Side-chain changes in a nanobody modelled against a Hyphomonas GFA family protein

The binder covered a surface of the target, a GFA family protein from Hyphomonas sp., made up of a hydrophobic patch on strands and a helix, neighbouring acidic loops, and the tail of the chain. No experimental data stand behind the structures or binding outcomes described here; all are computed predictions.

Target sequence: MLQGGCLCGAVRFAGRGKPTGVTVCHCSICARWSGSPAITVEFEQGITFEGDVTWFRSSEWGERGFCPACGSTLFFRLTEGDYINVGAGFCDKAPAVPIITLEIHVDAQPGYYAFAGGAPRLTGEEFLARLESGKA

Starting nanobody sequence: QVQLQESGGGLVQPGGSLRLSCAASGSSLRHSLLGWYRQDPGKGRELVALIKFSGSLEYAGSVKGRFTISRDNAKNTVYLEMSSLKPEDTAVYYCNAARLVRILDFRDFWGQGTQVTVSS

Residues are numbered sequentially along each chain, without an antibody scheme. All changes were in the binder's complementarity-determining regions (CDRs). Each mutant was built on the current lead, initially the starting nanobody, and replaced it only if predicted to bind better.

The first mutant carried glutamate in place of Ser28 (CDR1) and asparagine in place of Arg102 (CDR3). The serine had hydrogen-bonded to target Glu80, while the arginine lay against target Thr20 and Glu42 and bonded to the Glu44 backbone. This variant looked like a far worse binder than the current lead in the prediction. No reliable complex emerged. Adding an acid and removing a base beside target glutamates could each be unfavourable, but the effects were not separated.

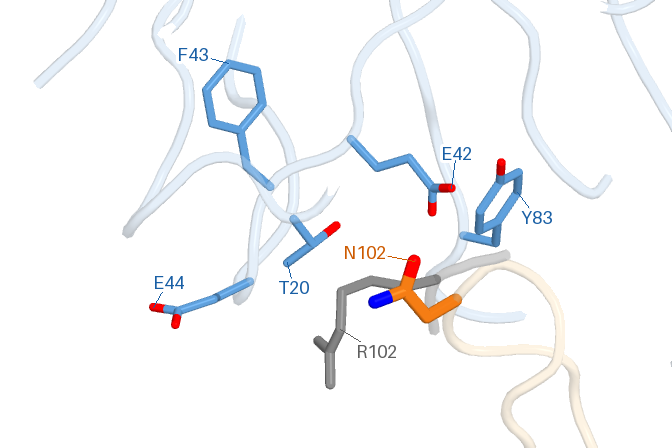
Asparagine (orange) in place of binder Arg102 (gray), with target residues including Thr20, Glu42 and Glu44 in blue. Throughout, dashed lines are the polar contacts of just the one model drawn; only those that persist from model to model count as bonds in the text.

Phenylalanine in place of His31 (CDR1) was paired with glycine in place of Lys52 (CDR2). The histidine had touched target Trp61 and Glu80 and hydrogen-bonded to Thr79 and the Glu60 backbone; the lysine had rested on target Glu132. Modelling indicated essentially unaltered binding. Phe31 kept the packing without the hydrogen bonds, and Gly52 hardly reached the target. Binder Arg30 and Arg99 lost bonds to target Glu80, perhaps offset by a new hydrogen bond from binder Ser56 to target Glu132.

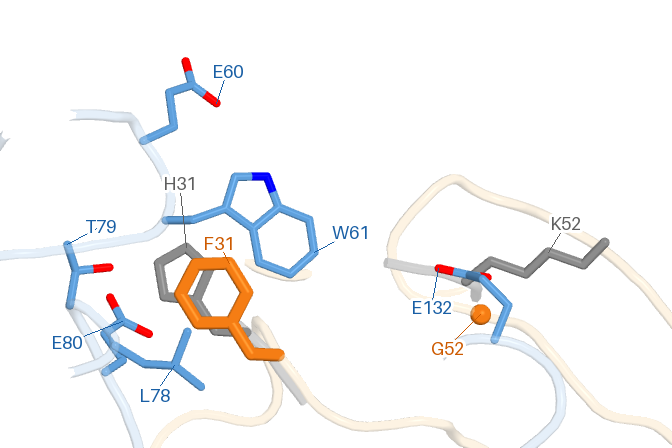
Phenylalanine in place of His31 and glycine in place of Lys52, with target Trp61, Glu80 and Glu132.

Another mutant had histidine in place of Asp108, a CDR3 residue that formed a salt bridge with target Lys135. Following this change, predicted binding was enhanced, and the mutant became the current lead. His108 hydrogen-bonded to the backbone of target Gly134 and packed against Lys135 and Ala136. In the binder framework, Tyr37 now bonded to target Ala136 and Leu47 touched target Lys135. Holding the tail more broadly apparently outweighed the lost charge pair.

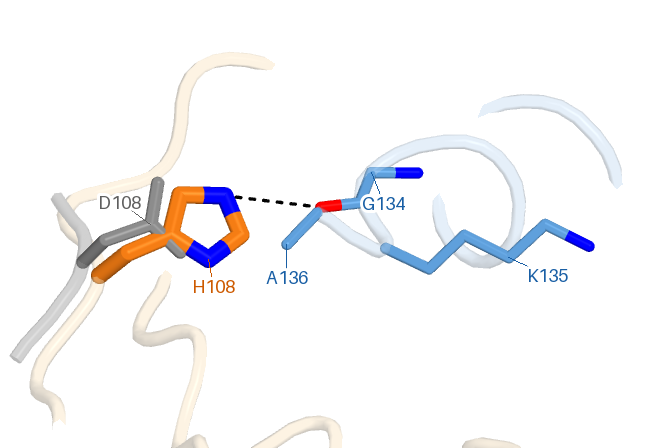
Histidine in place of Asp108, with target Gly134, Lys135 and Ala136.

Phenylalanine was tried in place of Leu50, which lay in CDR2 against target Lys135. The variant was predicted to be neither a better nor a worse binder than the current lead. The ring met the same lysine, although binder Leu33 lost its contacts with target Glu132 and Lys135. The extra bulk seemed to fit without reaching anything new.

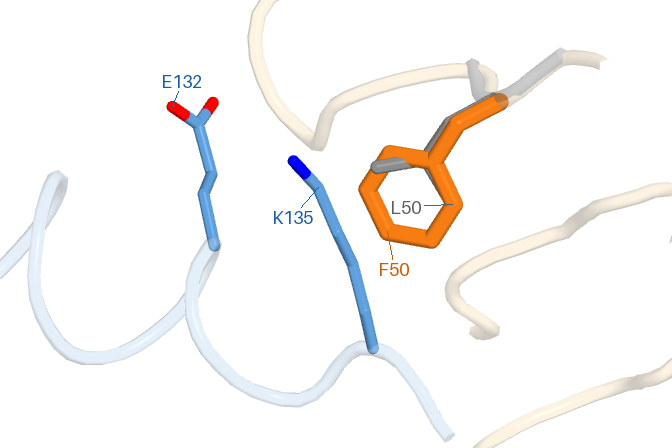
Phenylalanine in place of Leu50, with target Glu132 and Lys135.

Also in CDR2, tryptophan was put in place of Phe53, which had touched target Trp61, Leu131 and Glu132 and bonded to Glu132 through its own backbone. The model reported about the same binding. Trp53 kept the interactions with Glu132 but exchanged target Trp61 and Leu131 for Leu78 and Leu128, probably a roughly even trade of hydrophobic partners.

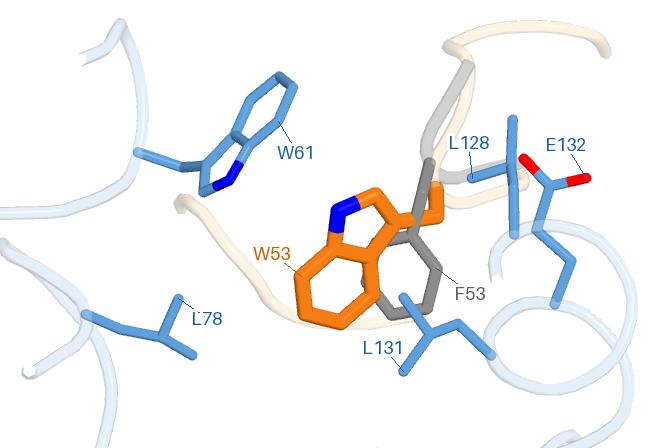
Tryptophan in place of Phe53, with target Trp61, Leu78, Leu128, Leu131 and Glu132.

The next change was tyrosine in place of Glu58, a CDR2 residue salt-bridged to target Lys135. With it, computed binding was reduced. Tyr58 found no lasting partner, binder Leu33 lost touch with the tail, and binder Tyr37 lost its bond to target Ala136. The glutamate had probably helped to position the tail for these other residues.

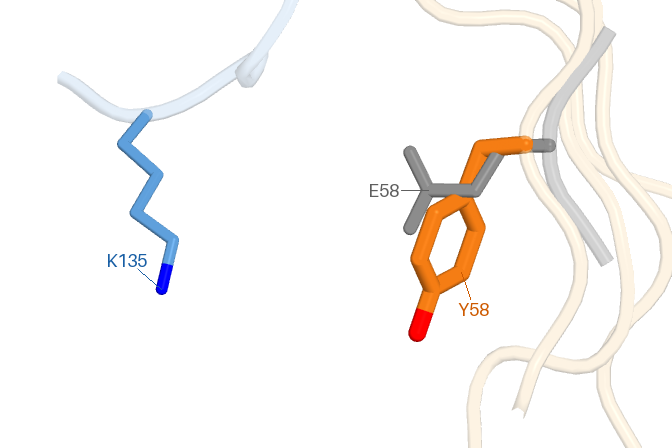
Tyrosine in place of Glu58, with target Lys135.

In CDR3, leucine was placed at the site of Ile103, which had packed against target Glu42, Leu102 and Phe127 and made a backbone hydrogen bond to Glu42. This variant looked like a worse binder than the current lead when modelled. Leu103 kept all those contacts and also reached target Thr23 and Tyr83, so the contacts did not explain the result. Isoleucine's branching close to the backbone may better suit the local conformation.

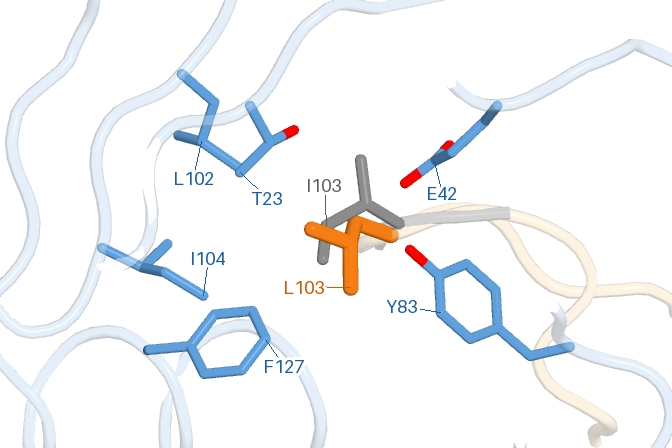
Leucine in place of Ile103, with target Thr23, Glu42, Tyr83, Leu102 and Phe127.

One mutant combined asparagine in place of His31 with leucine in place of Phe106 (CDR3). The histidine had touched target Trp61 and bonded to Glu60, Thr79 and Glu80; the phenylalanine had covered target Leu131 and Gly134. The model indicated improved binding, and both changes entered the current lead. Asn31 retained the Trp61 contact and the bonds to Thr79 and Glu80, while Leu106 touched only Gly134. Binder Leu104 gained contact with target Leu102. Smaller side chains may have let the loops settle more closely, though neither change could be credited alone.

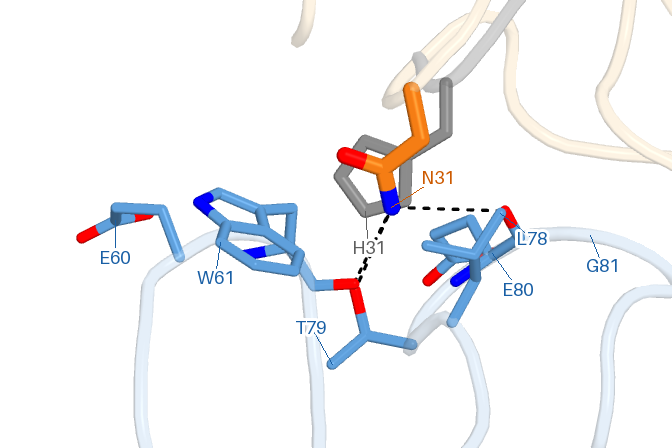
Asparagine in place of His31, with target Glu60, Trp61, Thr79 and Glu80.

Lysine in place of Ser28 was tested with tyrosine in place of Leu33, both in CDR1. The serine had touched target Glu80, and the leucine had lain against target Glu132 and Lys135. Following these changes, predicted binding was greatly reduced. The complex could not be modelled with confidence. Either larger residue might have crowded the interface, even though lysine's charge would seem to complement the target glutamate.

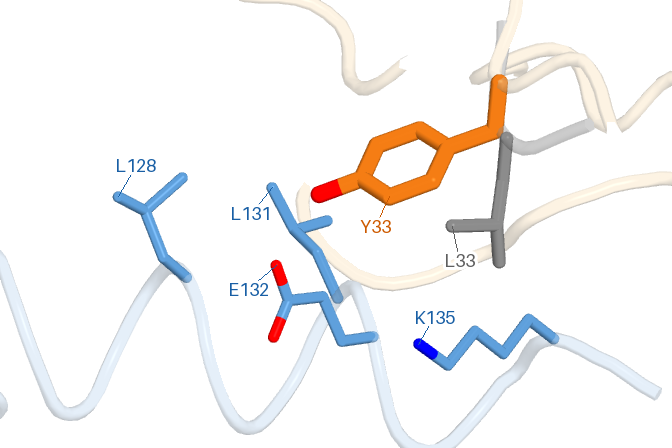
Tyrosine in place of Leu33, with target Leu131, Glu132 and Lys135.

A further mutant had lysine in place of Ser27 (CDR1), which had no persistent target contact, and proline in place of Leu100 (CDR3), which had packed against target Leu78 and Tyr83. It was predicted to be a better binder than the current lead and took its place. Lys27 formed a salt bridge with target Asp82, Pro100 kept only the Leu78 contact, and binder Arg99 gained a bond to the target Glu80 backbone. The added charge pair, a stiffer CDR3, or both could account for the gain.

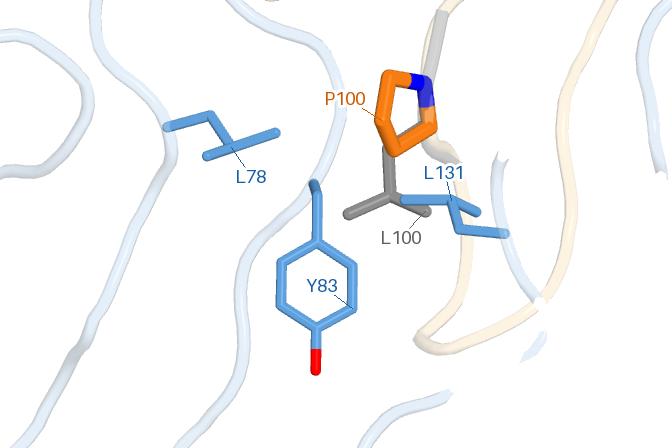
Proline in place of Leu100, with target Leu78, Tyr83 and Leu131.

Tryptophan was then introduced in place of Leu104, a CDR3 residue lying among target Leu102, Phe127, Arg130 and Leu131. Modelling indicated impaired binding. Trp104 kept these partners and added target Leu122, but binder Ile103 lost its packing against target Glu42, and binder Leu106 parted from target Leu131. The large ring probably filled the patch at its neighbours' expense.

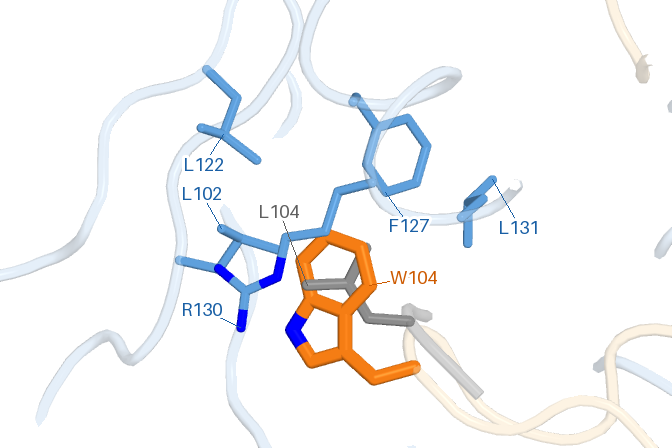
Tryptophan in place of Leu104, with target Leu102, Leu122, Phe127, Arg130 and Leu131.

Methionine in place of Phe53 came with phenylalanine in place of Asp105 (CDR3). Phe53 had packed against target Leu131 and Glu132, whereas the aspartate only grazed Leu131. After these changes, computed binding was sharply reduced. Met53 kept the Leu131 contact and its backbone bond to Glu132 but no longer packed against the glutamate, and Phe105 remained peripheral. Binder Arg102 lost its bond to target Glu44. These modest differences did not clearly explain so large a decline.

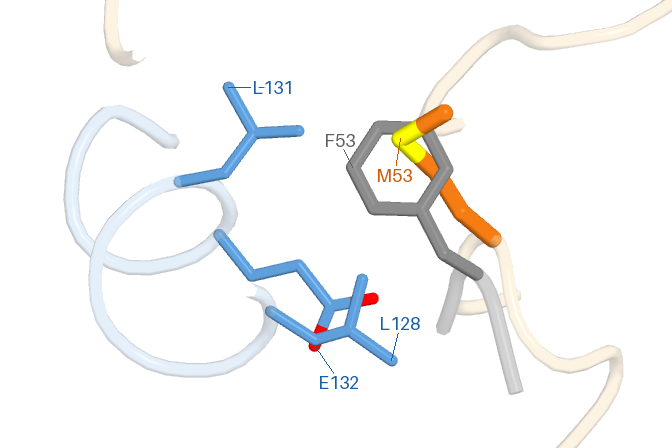
Methionine in place of Phe53, with target Leu128, Leu131 and Glu132.

Within CDR3, histidine in place of Arg99 was combined with tyrosine in place of Arg102. Arg99 had bonded to target Asp82 and the Glu80 backbone, while Arg102 had engaged target Thr20, Glu42 and Glu44. The modelled variant looked like a far worse binder than the current lead. His99 touched only target Gly81, and binder Ser28 lost its bond to target Glu80. Tyr102 preserved the arginine's contacts, which pointed toward position 99, although losing positive charge at either site could matter on this acidic surface.

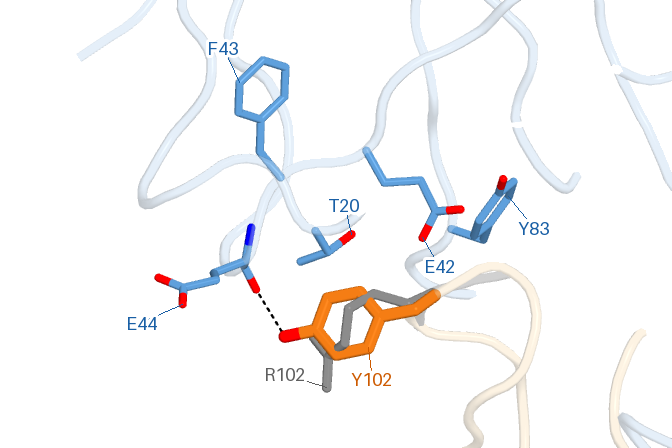
Tyrosine in place of Arg102, with target Thr20, Glu42 and Glu44.

Phenylalanine in place of Asn31 was paired with aspartate in place of His108, restoring the starting residue there. The asparagine had bonded to the backbone of target Trp61 and Thr79 and touched Leu78; the histidine had held target Gly134 through Ala136. The prediction was for severely impaired binding. Phe31 touched only Trp61. Asp108 regained its salt bridge with target Lys135, but binder Tyr37 released target Ala136. The reversion probably contributed, given the earlier result for histidine alone, though the phenylalanine may have added to the loss.

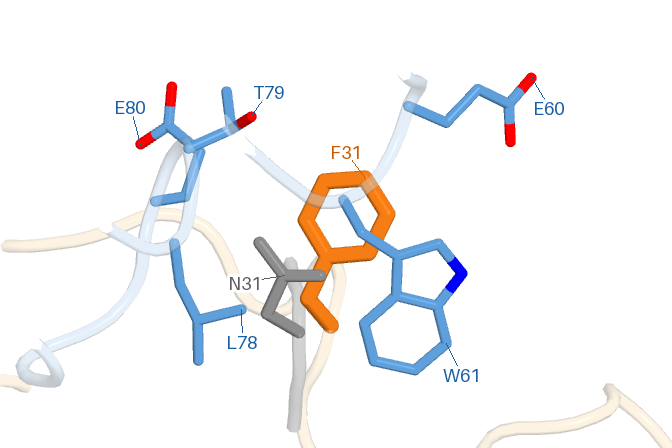
Phenylalanine in place of Asn31, with target Trp61, Leu78 and Thr79.

Another mutant carried glycine in place of Leu33 and tyrosine in place of Phe53. Both original residues had packed against target Glu132, with the leucine also meeting Lys135 and the phenylalanine Leu131. Following these changes, predicted binding was greatly reduced. Gly33 made no stable contact, and Tyr53 touched only Leu131, without the backbone bond to Glu132. The joint loss of contact with this helix glutamate was a plausible cause.

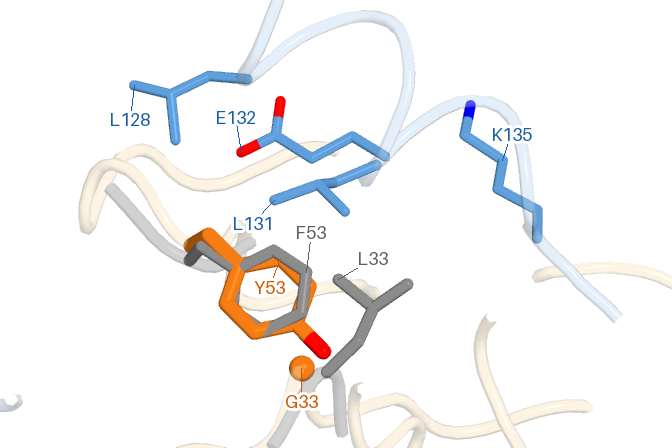
Glycine in place of Leu33 and tyrosine in place of Phe53, with target Leu131, Glu132 and Lys135.

Valine was tried in place of Asn31, which had touched target Trp61 and Leu78 and bonded to the backbone of Trp61 and Thr79. This variant was predicted to bind neither better nor worse than the current lead. Val31 kept the packing without the hydrogen bonds, suggesting that a compact nonpolar side chain could serve about as well here.

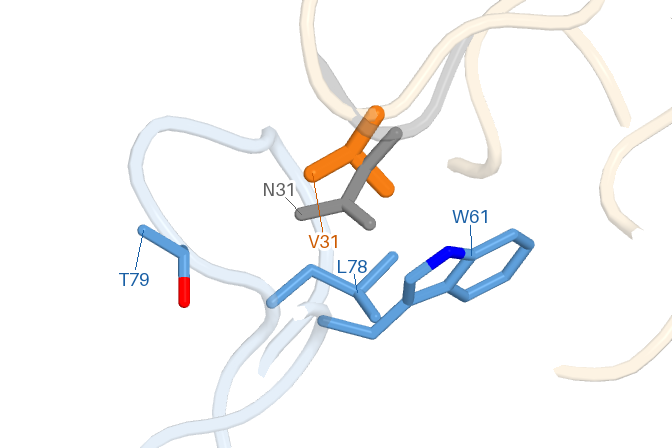
Valine in place of Asn31, with target Trp61, Leu78 and Thr79.

Histidine in place of Arg102 was tested with leucine in place of Ile103. Both original residues had contacted target Glu42, with the arginine also engaging Thr20 and Glu44, and the isoleucine Leu102 and Phe127. The model indicated severely impaired binding. His102 lost the Thr20 contact and the Glu44 backbone bond, while Leu103 exchanged packing on Glu42 for target Thr23 and Ile104. Leucine had already been unfavourable alone, and removing the arginine probably compounded the effect.

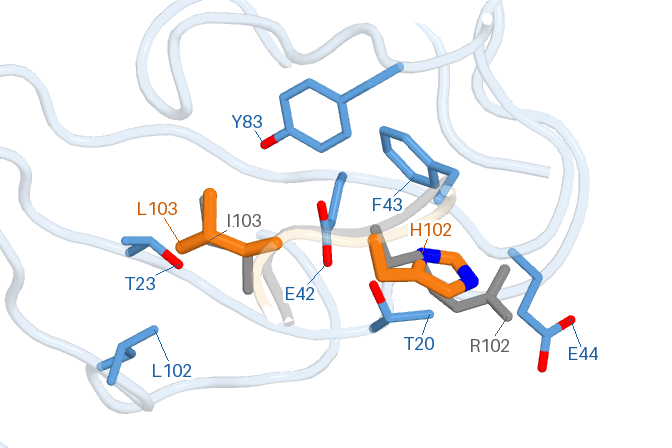
Histidine in place of Arg102 and leucine in place of Ile103, with target Thr20, Thr23, Glu42 and Glu44.

Isoleucine was put in place of Leu33, which had spanned target Glu132 and Lys135. With this change, computed binding was reduced. Ile33 touched only Glu132, and binder Tyr37 lost its bond to target Ala136. Leucine, which branches farther from the backbone, seemed better shaped to support the tail.

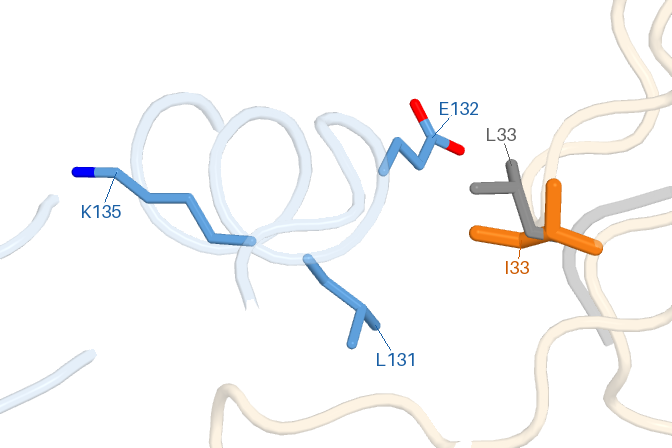
Isoleucine in place of Leu33, with target Leu131, Glu132 and Lys135.

The best design overall carried Lys27, Asn31, Pro100, Leu106 and His108. It had a confidently modelled interface and was predicted to bind far better than the starting nanobody.

Final nanobody sequence: QVQLQESGGGLVQPGGSLRLSCAASGKSLRNSLLGWYRQDPGKGRELVALIKFSGSLEYAGSVKGRFTISRDNAKNTVYLEMSSLKPEDTAVYYCNAARPVRILDLRHFWGQGTQVTVSS

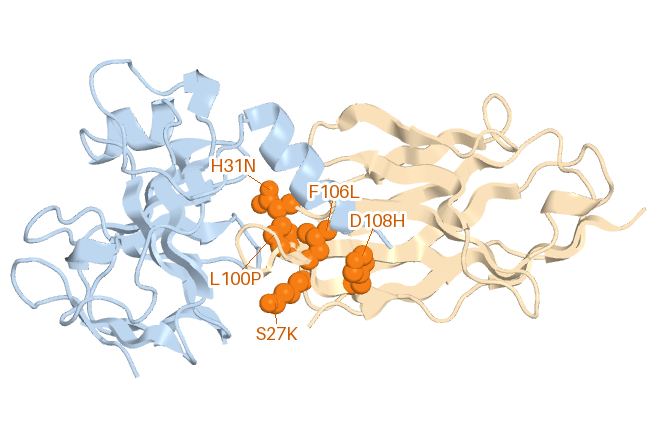
The whole final complex, with the target in pale blue, the binder in pale orange and side chains that differ from the start as orange spheres.

Taken together, the predictions favoured positive charge facing the target's acidic residues: binder Lys27 and Arg99 at target Asp82, and binder Arg102 near target Glu42 and Glu44. On the hydrophobic patch around target Leu102, Phe127 and Leu131, they favoured precisely shaped aliphatic residues, binder Ile103 and Leu104. For the target's tail, they favoured a network of binder His108, Tyr37 and Leu33, with an acid at binder position 58 to pair with target Lys135. Phenylalanine or tryptophan suited binder position 53 beside target Glu132, and asparagine or valine suited position 31 beside target Trp61. Binder Pro100 and Leu106 belonged to favourable pairs but were not tested alone.

The predictions argued against swapping leucine and isoleucine at binder positions 33 and 103, and against tryptophan at 104, tyrosine at 58 or aspartate at 108. Replacing binder Ser28, Arg99 or Arg102 also appeared risky, although that evidence came only from paired changes. Reaching more target residues did not by itself improve predicted binding.